Biochemist: The target is a PEBP-like protein from Penicillium: MGILDYIQYGLGRALYPVRGHDSRQIIHHPAFKDVSAPNMLIEAPECGPSGSMMLPKHSGRGEDLLPELRWMPPESNEPVKEYVLICEDIDIPLPLVIHHGLFWAIPPSVTSAVPANVAAKPDVANQRRTDAGWRFIPNPMGTSYGGPAPPFGHGPHRYVFTIIALNDTLQFSEPEKASKDDIKNAMVGKVIGWGQWIGVFERIWGA

The starting antibody Fv, numbered sequentially along each chain, is: VH: EVQLVQSGAEVKKPGASVKVSCKASGFNIASFDIHWVRQRPGQGLEWIGWILQKFGAEMFDPKFQGKARITVDASISTAYLELSRLRSDDTAVYYCSRSTLSYWGQGTLVTVSS VL: AVVMTQTPLSLPVTLGQPASISCKSSQSLLSSDGYNELNWFQQRPGQSPKRLIYLASDRVSGVPDRFSGSGSGTDFTLKISRVEAEDLGVYYCWQNFQDPYTFGQGTKLEIK

Predicted structure:
């Protein structure tokens, strides 16, 4: 075991009780006040039902690949104009939630996501766009998407993939500079549906 | 897209120092362990060490301890390898890489000759 | 330090035939989470190394399926089921289980 692994284990064990930040998820923002329960199906066929373990290729142990996701539009009288997709780690050993990916300006015709959709070559990354033309908000690690990398010994982390349907597009004067908070505030009055799929990943010491 | 772009070739005399740069794009350089790897002419790969600036942690192969220094300037997204008291057998291509060596710089040739 | 020993150091091949490279570590690379911290790299002439296999047996996306990794603990193998001209170069195993991280000596894959 390398020194990084021992540092992670020591911190993971000491901070084990710091987890379970469910109330800090994006769905608890005032933008969701009129859609208090999920009304959209989202699934990850490579992994299985919500609560399934994510594969090594999806994690920092492997390639940080976005798991394939598929969703259905909400049952609603209002047409979808835009989707937002966010991956949140709600079990980090700090009293906060971080996003591993946050994508917006997803066209209403799109009902799936694969790694190629969230890739960003240099010619589009400076505009905070993916190769598919979606917009993204860099995660704290500075990537468009990052896979699970929980500390050894901190227990299982839940990576919550939330799909959000909007009845109007998000508009910014400088879209390439939008923050996570800007996205949340701009969704107020626009959310007509959401759904979640939860992936789990753990780095067990002594397995 | 993750990219690592290194500084150009260097020619140094024995006893000098050299500082090779590695500019990162597509990720926050302070959040990932940055590795340096050496390859002497006609020889295999040699791991030098890593730095993870976020946690103030580093590790070196003992044969480079005191010889190599790795630093990160997050404000310009750049990692550095500094080698001191250069000898002719320090002539090599030096690569930067990230985490499990999943992305590599193009390499920087450092030539040490009198 | 963990010593990584590759055999053979030079592997002459006929195109279209299989190739097999052994990597042995001086201690187990089996991590506390049940994965072997063993990687395989390819270096074509004049290029930077490229990772082919991680966690002993997981193929990097985009790497042809003629490459496979196997083994556990101290004994690992990289196989190429049908060698193509683009596969020529040097192959390295690398352990990231125990500091300092170490490479094998390399195996040069070359035409008979």
């Amino acid at each position: 075991m390398g020194i990084l692994d021992y540092i992670q284990y020591g911190l993971g064990r000491a901070l084990y009780p710091v987890r379970g930040h469910d109330s800090r998820q994006i769905i608890h923002h005032p933008a969701f006040k009129d859609v208090s329960a999920p009304n959209m199906l989202i699934e990850a066929p490579e992994c299985g039902p919500s609560g399934s373990m994510m594969l090594p290729k999806h994690s920092g142990r492997g390639e940080d690949l976005l798991p394939e996701l598929r969703w259905m539009p909400p049952e609603s009288n209002e047409p979808v104009k835009e989707y937002v997709l966010i991956c949140e780690d709600i079990d980090i050993p700090l009293p906060l939630v971080i996003h591993h990916g946050l994508f917006w300006a997803i066209p209403p015709s799109v009902t799936s996501a694969v790694p190629a959709n969230v890739a960003a070559k240099p010619d589009v990354a400076n505009q905070r766009r993916t190769d598919a033309g979606w917009r993204f908000i860099p995660n704290p690690m500075g990537t468009s998407y990052g896979g699970p990398a929980p500390p050894f010994g901190h227990g299982p982390h839940r990576y919550v993939f939330t799909i959000i349907a909007l009845n109007d597009t998000l508009q910014f004067s400088e879209p390439e500079k939008a923050s996570k908070d800007d996205i949340k505030n701009a969704m107020v009055g626009k959310v007509i549906g959401w759904g979640q799929w939860i992936g789990v990943f753990e780095r067990i010491w002594g397995a | 897209e993750v990219q690592l772009v290194q500084s150009g070739a260097e020619v140094k005399k024995p006893g000098a120092s050299v500082k090779v740069s590695c500019k990162a794009s597509g990720f926050n350089i302070a959040s990932f362990d940055i590795h340096w790897v050496r390859q002497r002419p006609g020889q295999g790969l040699e791991w030098i060490g890593w730095i993870l600036q976020k946690f103030g942690a580093e590790m070196f192969d003992p044969k480079f301890q005191g010889k190599a220094r790795i630093t990160v300037d997050a404000s310009i997204s750049t990692a550095y390898l500094e080698l001191s008291r250069l000898r002719s057998d320090d002539t090599a291509v030096y690569y930067c890489s990230r985490s499990t060596l999943s992305y590599w710089g193009q390499g920087t040739l450092v030539t040490v000759s009198s | 330090a963990v010593v990584m020993t590759q055999t053979p150091l030079s592997l002459p091949v006929t195109l279209g035939q299989p190739a097999s490279i052994s990597c042995k570590s001086s201690q187990s690379l089996l991590s506390s989470d049940g994965y072997n911290e063993l990687n395989w790299f390819q270096q074509r002439p004049g290029q930077s190394p490229k990772r082919l296999i991680y966690l002993a047996s997981d193929r990097v996306s985009g790497v042809p399926d003629r490459f496979s990794g196997s083994g556990s603990g101290t004994d690992f193998t990289l196989k190429i089921s049908r060698v193509e001209a683009e596969d020529l170069g040097v192959y390295y195993c690398w352990q990231n289980f125990q500091d300092p991280y170490t490479f094998g000596q390399g195996t040069k894959l070359e035409i008979k």

Structural biologist: All structures and outcomes here are computed predictions, and none has been tested experimentally.

Biochemist: What does heavy S31L + R98N do?

Structural biologist: Predicted affinity decreases sharply. In the parent, heavy Ser31 in CDR-H1 rests against target Met141, and heavy Arg98 in CDR-H3 grazes target Asp64. The mutant has no reliable pose, so I can't separate the added bulk from the lost charge.

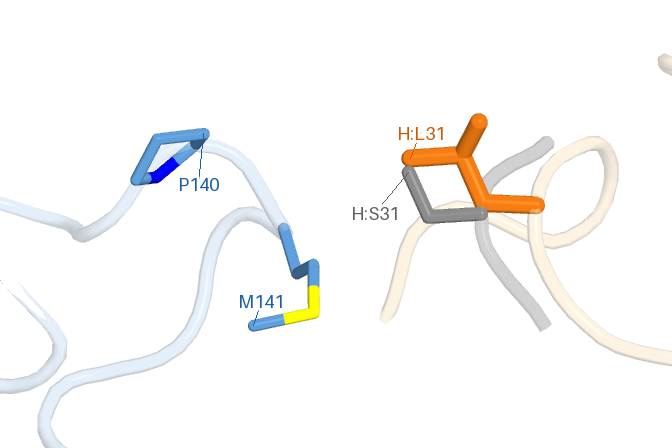
Heavy S31L beside target Pro140 and Met141, with the old side chain gray, the new one orange and target residues blue. Here and below, any dashes link polar atoms that lie close in one sampled model; only those that persist from model to model count as bonds in the text.

Biochemist: And light S32G, in CDR-L1?

Structural biologist: The modelled interaction gets stronger, making this the new parent. Serine hydrogen-bonds to target Ile204 and Ala207 and lies against Trp205 and Gly206. Glycine trades those contacts for a backbone hydrogen bond with target Gly206, while neighboring light Asp33 gains packing on target Ile204. Glycine's flexibility may let the loop settle better against the target's tail.

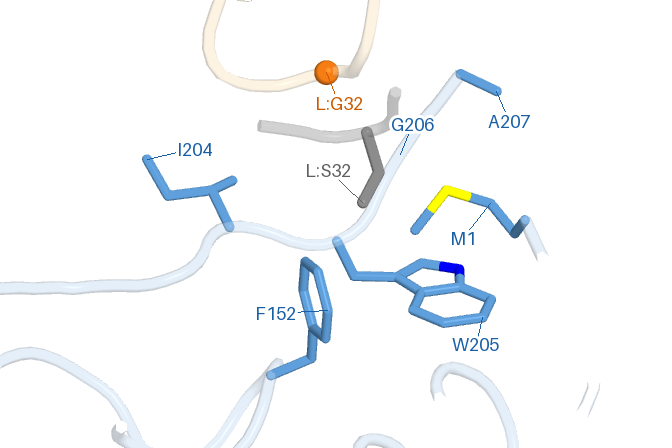
Light S32G with target Met1, Phe152 and Ile204 through Ala207.

Biochemist: What about adding a hydroxyl with heavy F27Y?

Structural biologist: Predicted affinity is essentially unchanged, and the parent stays. Either ring in CDR-H1 only skims the target loop from Met141 to Thr143, and the hydroxyl finds no partner there. Heavy Glu1 loses its packing on target Lys121, at no evident cost.

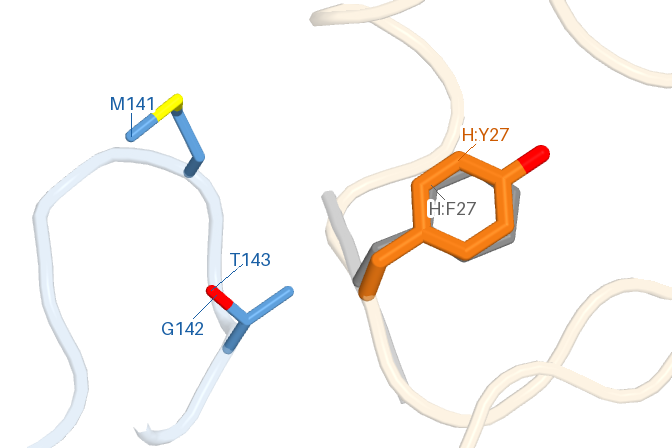
Heavy F27Y near target Met141, Gly142 and Thr143.

Biochemist: How does heavy N28M + W50V fare?

Structural biologist: It ranks lower than the parent. Heavy Met28 keeps asparagine's backbone hydrogen bond with target Met141 and adds packing there and on Gly142. But heavy Trp50 in CDR-H2 covers target Ile3 and Leu4, which valine no longer reliably reaches, and light Asp99 loses its hydrogen bond to the target's Ile3 backbone. I suspect the missing ring, though neither change appears alone.

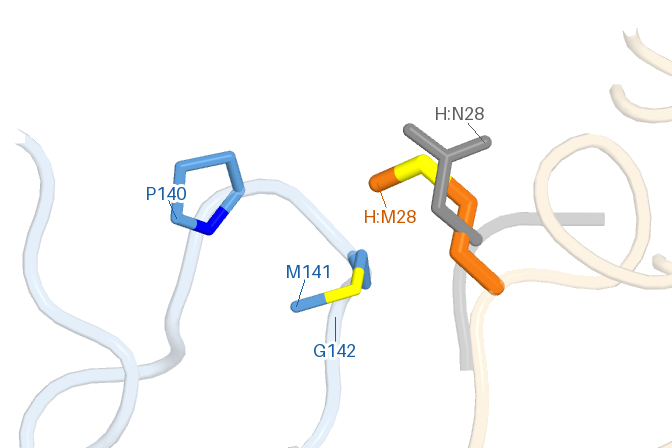
Heavy N28M beside target Pro140, Met141 and Gly142.

Biochemist: What happens with heavy T100V + light Y54I?

Structural biologist: The pair is predicted to impair binding severely, leaving no dependable complex. Light Tyr54, a framework residue, lies against target Lys57, Gly62 and Glu63 and hydrogen-bonds to Glu63. Heavy Thr100 merely brushes target Gly60 and Gly62. Both changes remove a hydroxyl beside a polar loop; the tyrosine seems to have more to lose.

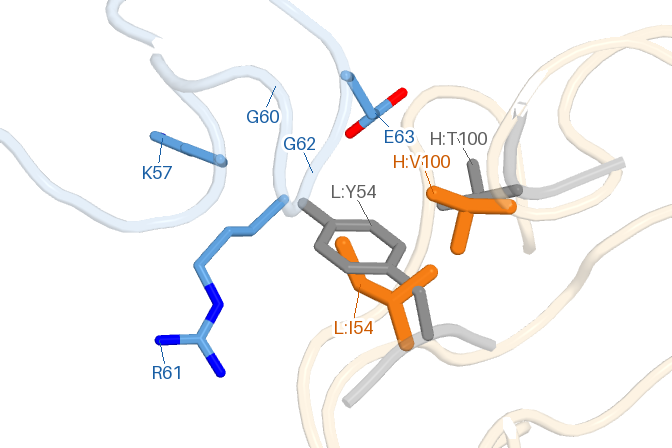
Light Y54I and heavy T100V with target Lys57 and Gly60 through Glu63.

Biochemist: And heavy F32M + L52I?

Structural biologist: The modelled interaction gets much weaker. Heavy residue 32 still contacts target Met141, and heavy residue 52 still contacts target Leu4. Heavy Glu1 loses its backbone hydrogen bond with target Ala120, so altered side-chain shapes may shift the fit, but the contacts hardly explain so large a drop.

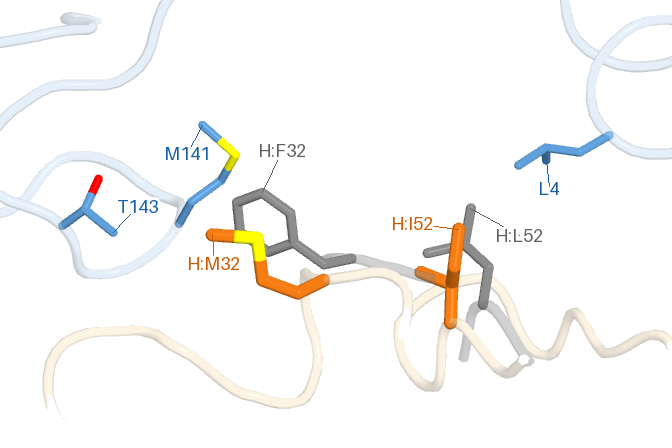
Heavy F32M and L52I with target Leu4, Met141 and Thr143.

Biochemist: What does heavy R98M do alone?

Structural biologist: It is expected to reduce affinity greatly, and no convincing pose emerges. Arginine's slight contact with target Asp64 therefore understates its importance. Its positive charge may complement that acidic region, or it may support the base of CDR-H3. Either reading also fits the earlier mutant with asparagine here.

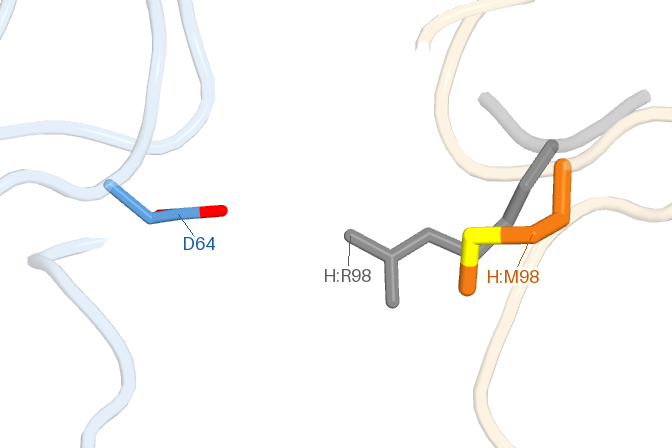
Heavy R98M near target Asp64.

Biochemist: How about heavy L52H + heavy F55Y + light S31T?

Structural biologist: Predicted affinity increases, and all three changes pass into the parent. In CDR-H2, heavy Tyr55 sits against Leu4 and Ile7 of the target's N-terminal helix, where phenylalanine makes no lasting contact. Heavy His52 keeps leucine's contact with target Leu4, which heavy Asp33 now also meets. Light Thr31, like serine, stays peripheral. Fuller coverage of the hydrophobic helix plausibly helps, but no single change can take the credit.

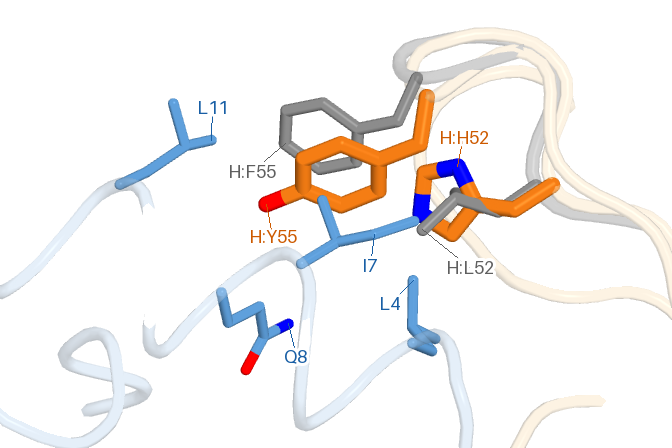
Heavy F55Y and L52H with target Leu4, Ile7, Gln8 and Leu11.

Biochemist: What comes of heavy W50L + light T31S + light Y54L?

Structural biologist: This mutant ranks far lower, with no trustworthy pose. Light Ser31 just restores a residue tolerated earlier. The leucines replace the heavy tryptophan covering target Ile3 and Leu4 and the light tyrosine bonded to target Glu63. Leucine offers neither a broad face nor a hydroxyl, so either loss could matter.

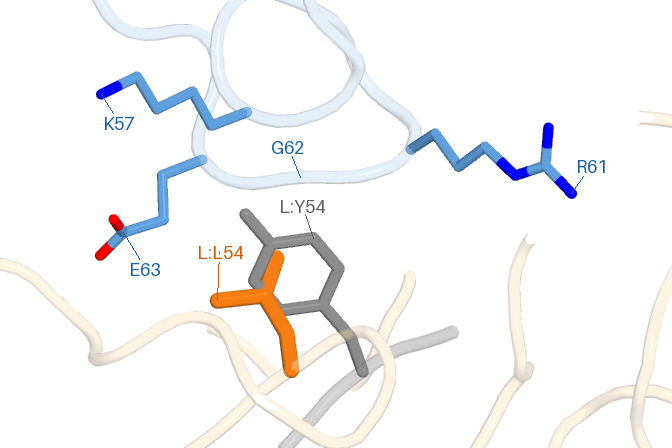
Light Y54L with target Lys57, Arg61, Gly62 and Glu63.

Biochemist: And heavy Y55V?

Structural biologist: The modelled interaction holds about steady, so the parent keeps tyrosine. Valine packs against the same target residues, Leu4 and Ile7. I infer that nonpolar contact is enough here, without a ring or hydroxyl.

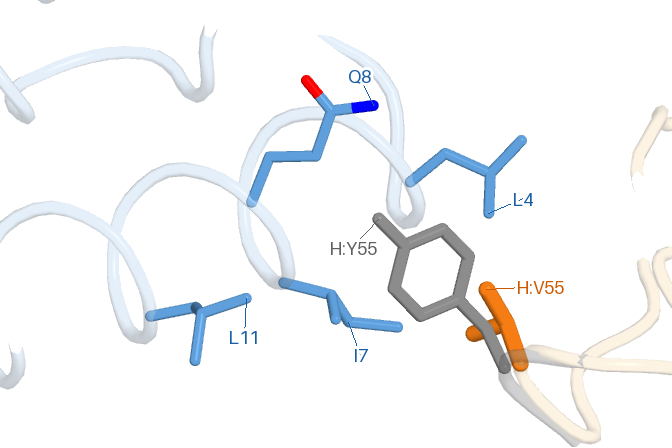
Heavy Y55V with target Leu4, Ile7, Gln8 and Leu11.

Biochemist: What about heavy F32V + light E37W + light F97L?

Structural biologist: Predicted affinity decreases steeply, and the mutant cannot be placed with confidence. In the parent, heavy Phe32 contacts target Met141, light Glu37 forms a salt bridge with target Arg61, and light Phe97 in CDR-L3 makes backbone hydrogen bonds with target Met1 and Gly2. Leucine could in principle keep those bonds, whereas tryptophan cannot supply the salt bridge. Still, any of these changes may contribute.

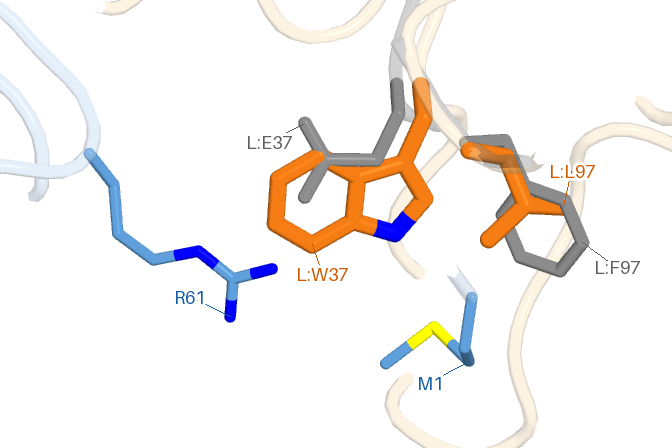
Light F97L and E37W, overlaid on the parent's pose, with target Met1 and Arg61.

Biochemist: Where does heavy G26K + light L55F land?

Structural biologist: It ranks about level, and the parent is kept. Heavy Lys26 hydrogen-bonds to the backbone of target Lys121, where glycine only skims target Gly142 and Thr143. Light Phe55 in CDR-L2 keeps leucine's contact with target Pro56 and extends to Arg61. However, that arginine loses its salt bridge with light Asp33 and its packing with light Tyr35. These losses may offset the new contacts.

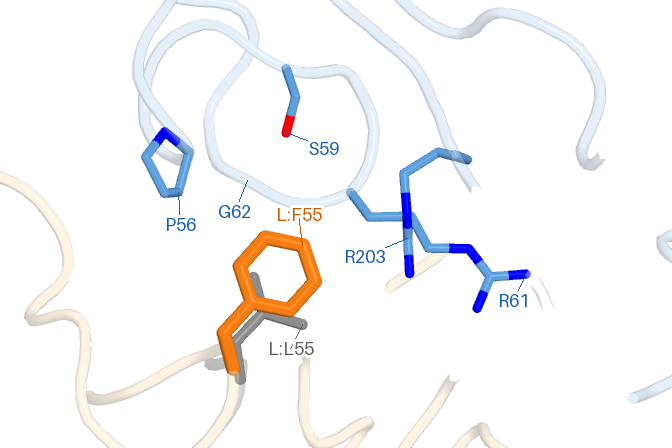
Light L55F with target Pro56, Ser59, Arg61, Gly62 and Arg203.

Biochemist: What does heavy D33V + K54L do?

Structural biologist: It is expected to enhance affinity, and becomes the parent. Heavy Val33 touches target Leu4 less than aspartate does, and neither lysine nor leucine at heavy 54 holds a target contact. Heavy Phe32 gains packing on target Thr143. Removing charge near the hydrophobic helix may lower the cost of shedding water, though the contacts explain little and the changes aren't separated.

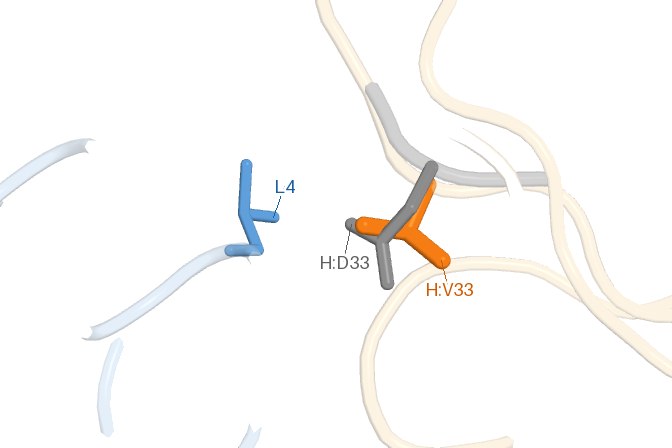
Heavy D33V beside target Leu4.

Biochemist: And heavy F27Y + F32M?

Structural biologist: The mutant is predicted to impair binding. Heavy residue 27 remains at the fringe, while heavy Met32 only grazes target Met141, giving up phenylalanine's packing on both Met141 and Thr143. Since F27Y alone is neutral in an earlier parent, the lost ring at 32 is the likelier cause.

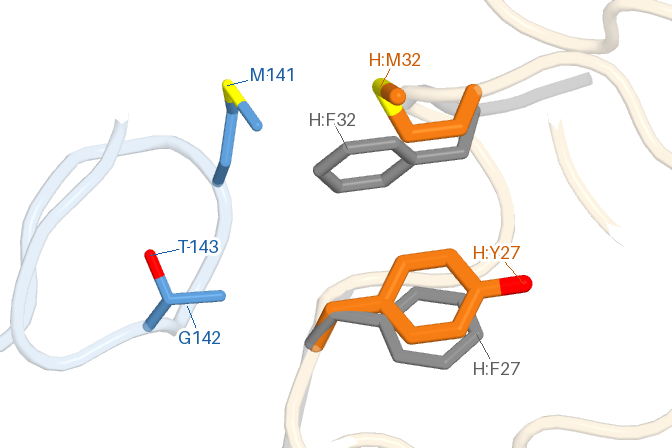
Heavy F27Y and F32M with target Met141, Gly142 and Thr143.

Biochemist: How does light E37Q + Y54N + S61N fare?

Structural biologist: The modelled interaction gets far weaker, with no credible pose. In the parent, light Glu37 pairs with target Arg61, while light Tyr54 and Ser61 hydrogen-bond to target Glu63. The amides are polar but lack glutamate's charge and tyrosine's ring, suggesting that polarity alone is insufficient on this loop.

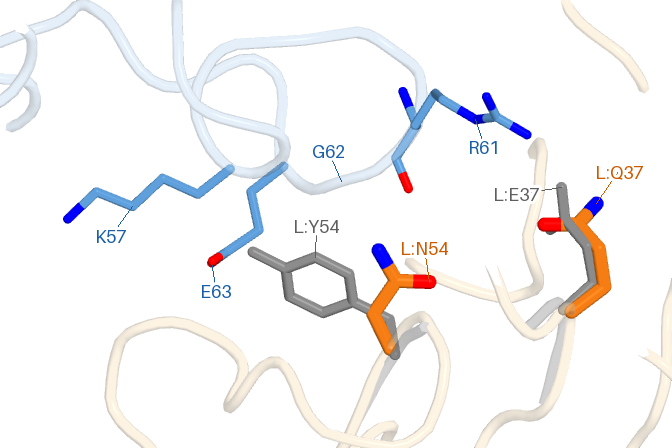
Light Y54N and E37Q, overlaid on the parent's pose, with target Lys57, Arg61, Gly62 and Glu63.

Biochemist: Which design is best overall?

Structural biologist: The one carrying heavy D33V + L52H + K54L + F55Y and light S31T + S32G. It ranks far higher than the start, with a confidently predicted interface: VH: EVQLVQSGAEVKKPGASVKVSCKASGFNIASFVIHWVRQRPGQGLEWIGWIHQLYGAEMFDPKFQGKARITVDASISTAYLELSRLRSDDTAVYYCSRSTLSYWGQGTLVTVSS VL: AVVMTQTPLSLPVTLGQPASISCKSSQSLLTGDGYNELNWFQQRPGQSPKRLIYLASDRVSGVPDRFSGSGSGTDFTLKISRVEAEDLGVYYCWQNFQDPYTFGQGTKLEIK

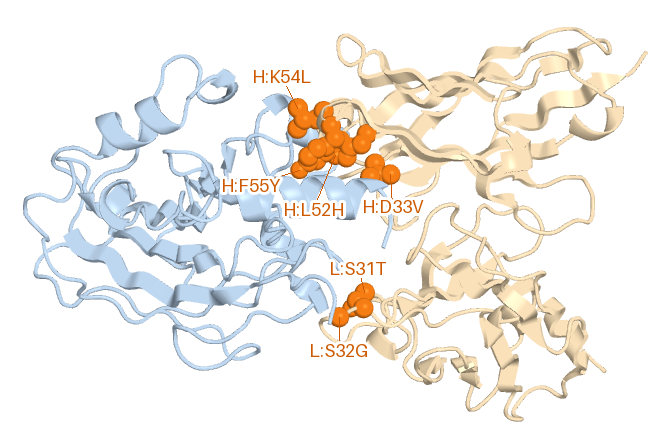
The final complex, with the target pale blue, the binder pale orange and side chains differing from the start as orange spheres.

Biochemist: So what does this target want from a binder?

Structural biologist: The predictions favor hydrophobic cover for the target's N-terminal helix: heavy Trp50 over Ile3 and Leu4, heavy Met59 against Ile3, and tyrosine or valine at heavy 55 against Leu4 and Ile7. Uncharged residues at heavy 33 and 54 are favored as a pair. Target Met141 and Thr143 appear to suit the ring of heavy Phe32.

The target's charged loop seems to want specific partners: acidic light Asp33 and Glu37 for Arg61, hydrogen bonds from light Tyr54 and Ser61 for Glu63, and heavy Arg98 near Asp64. Backbone hydrogen bonds hold the target's ends, through light Phe97 and Asp99 at the N-terminus and flexible light Gly32 at the tail.

The predictions argue against replacing heavy Arg98. They also discourage giving up the rings at heavy 32, heavy 50 and light 54, or the charge at light 37, although that evidence comes from combined changes. Extra contacts at the rim don't necessarily raise predicted affinity, particularly when an existing salt bridge is lost.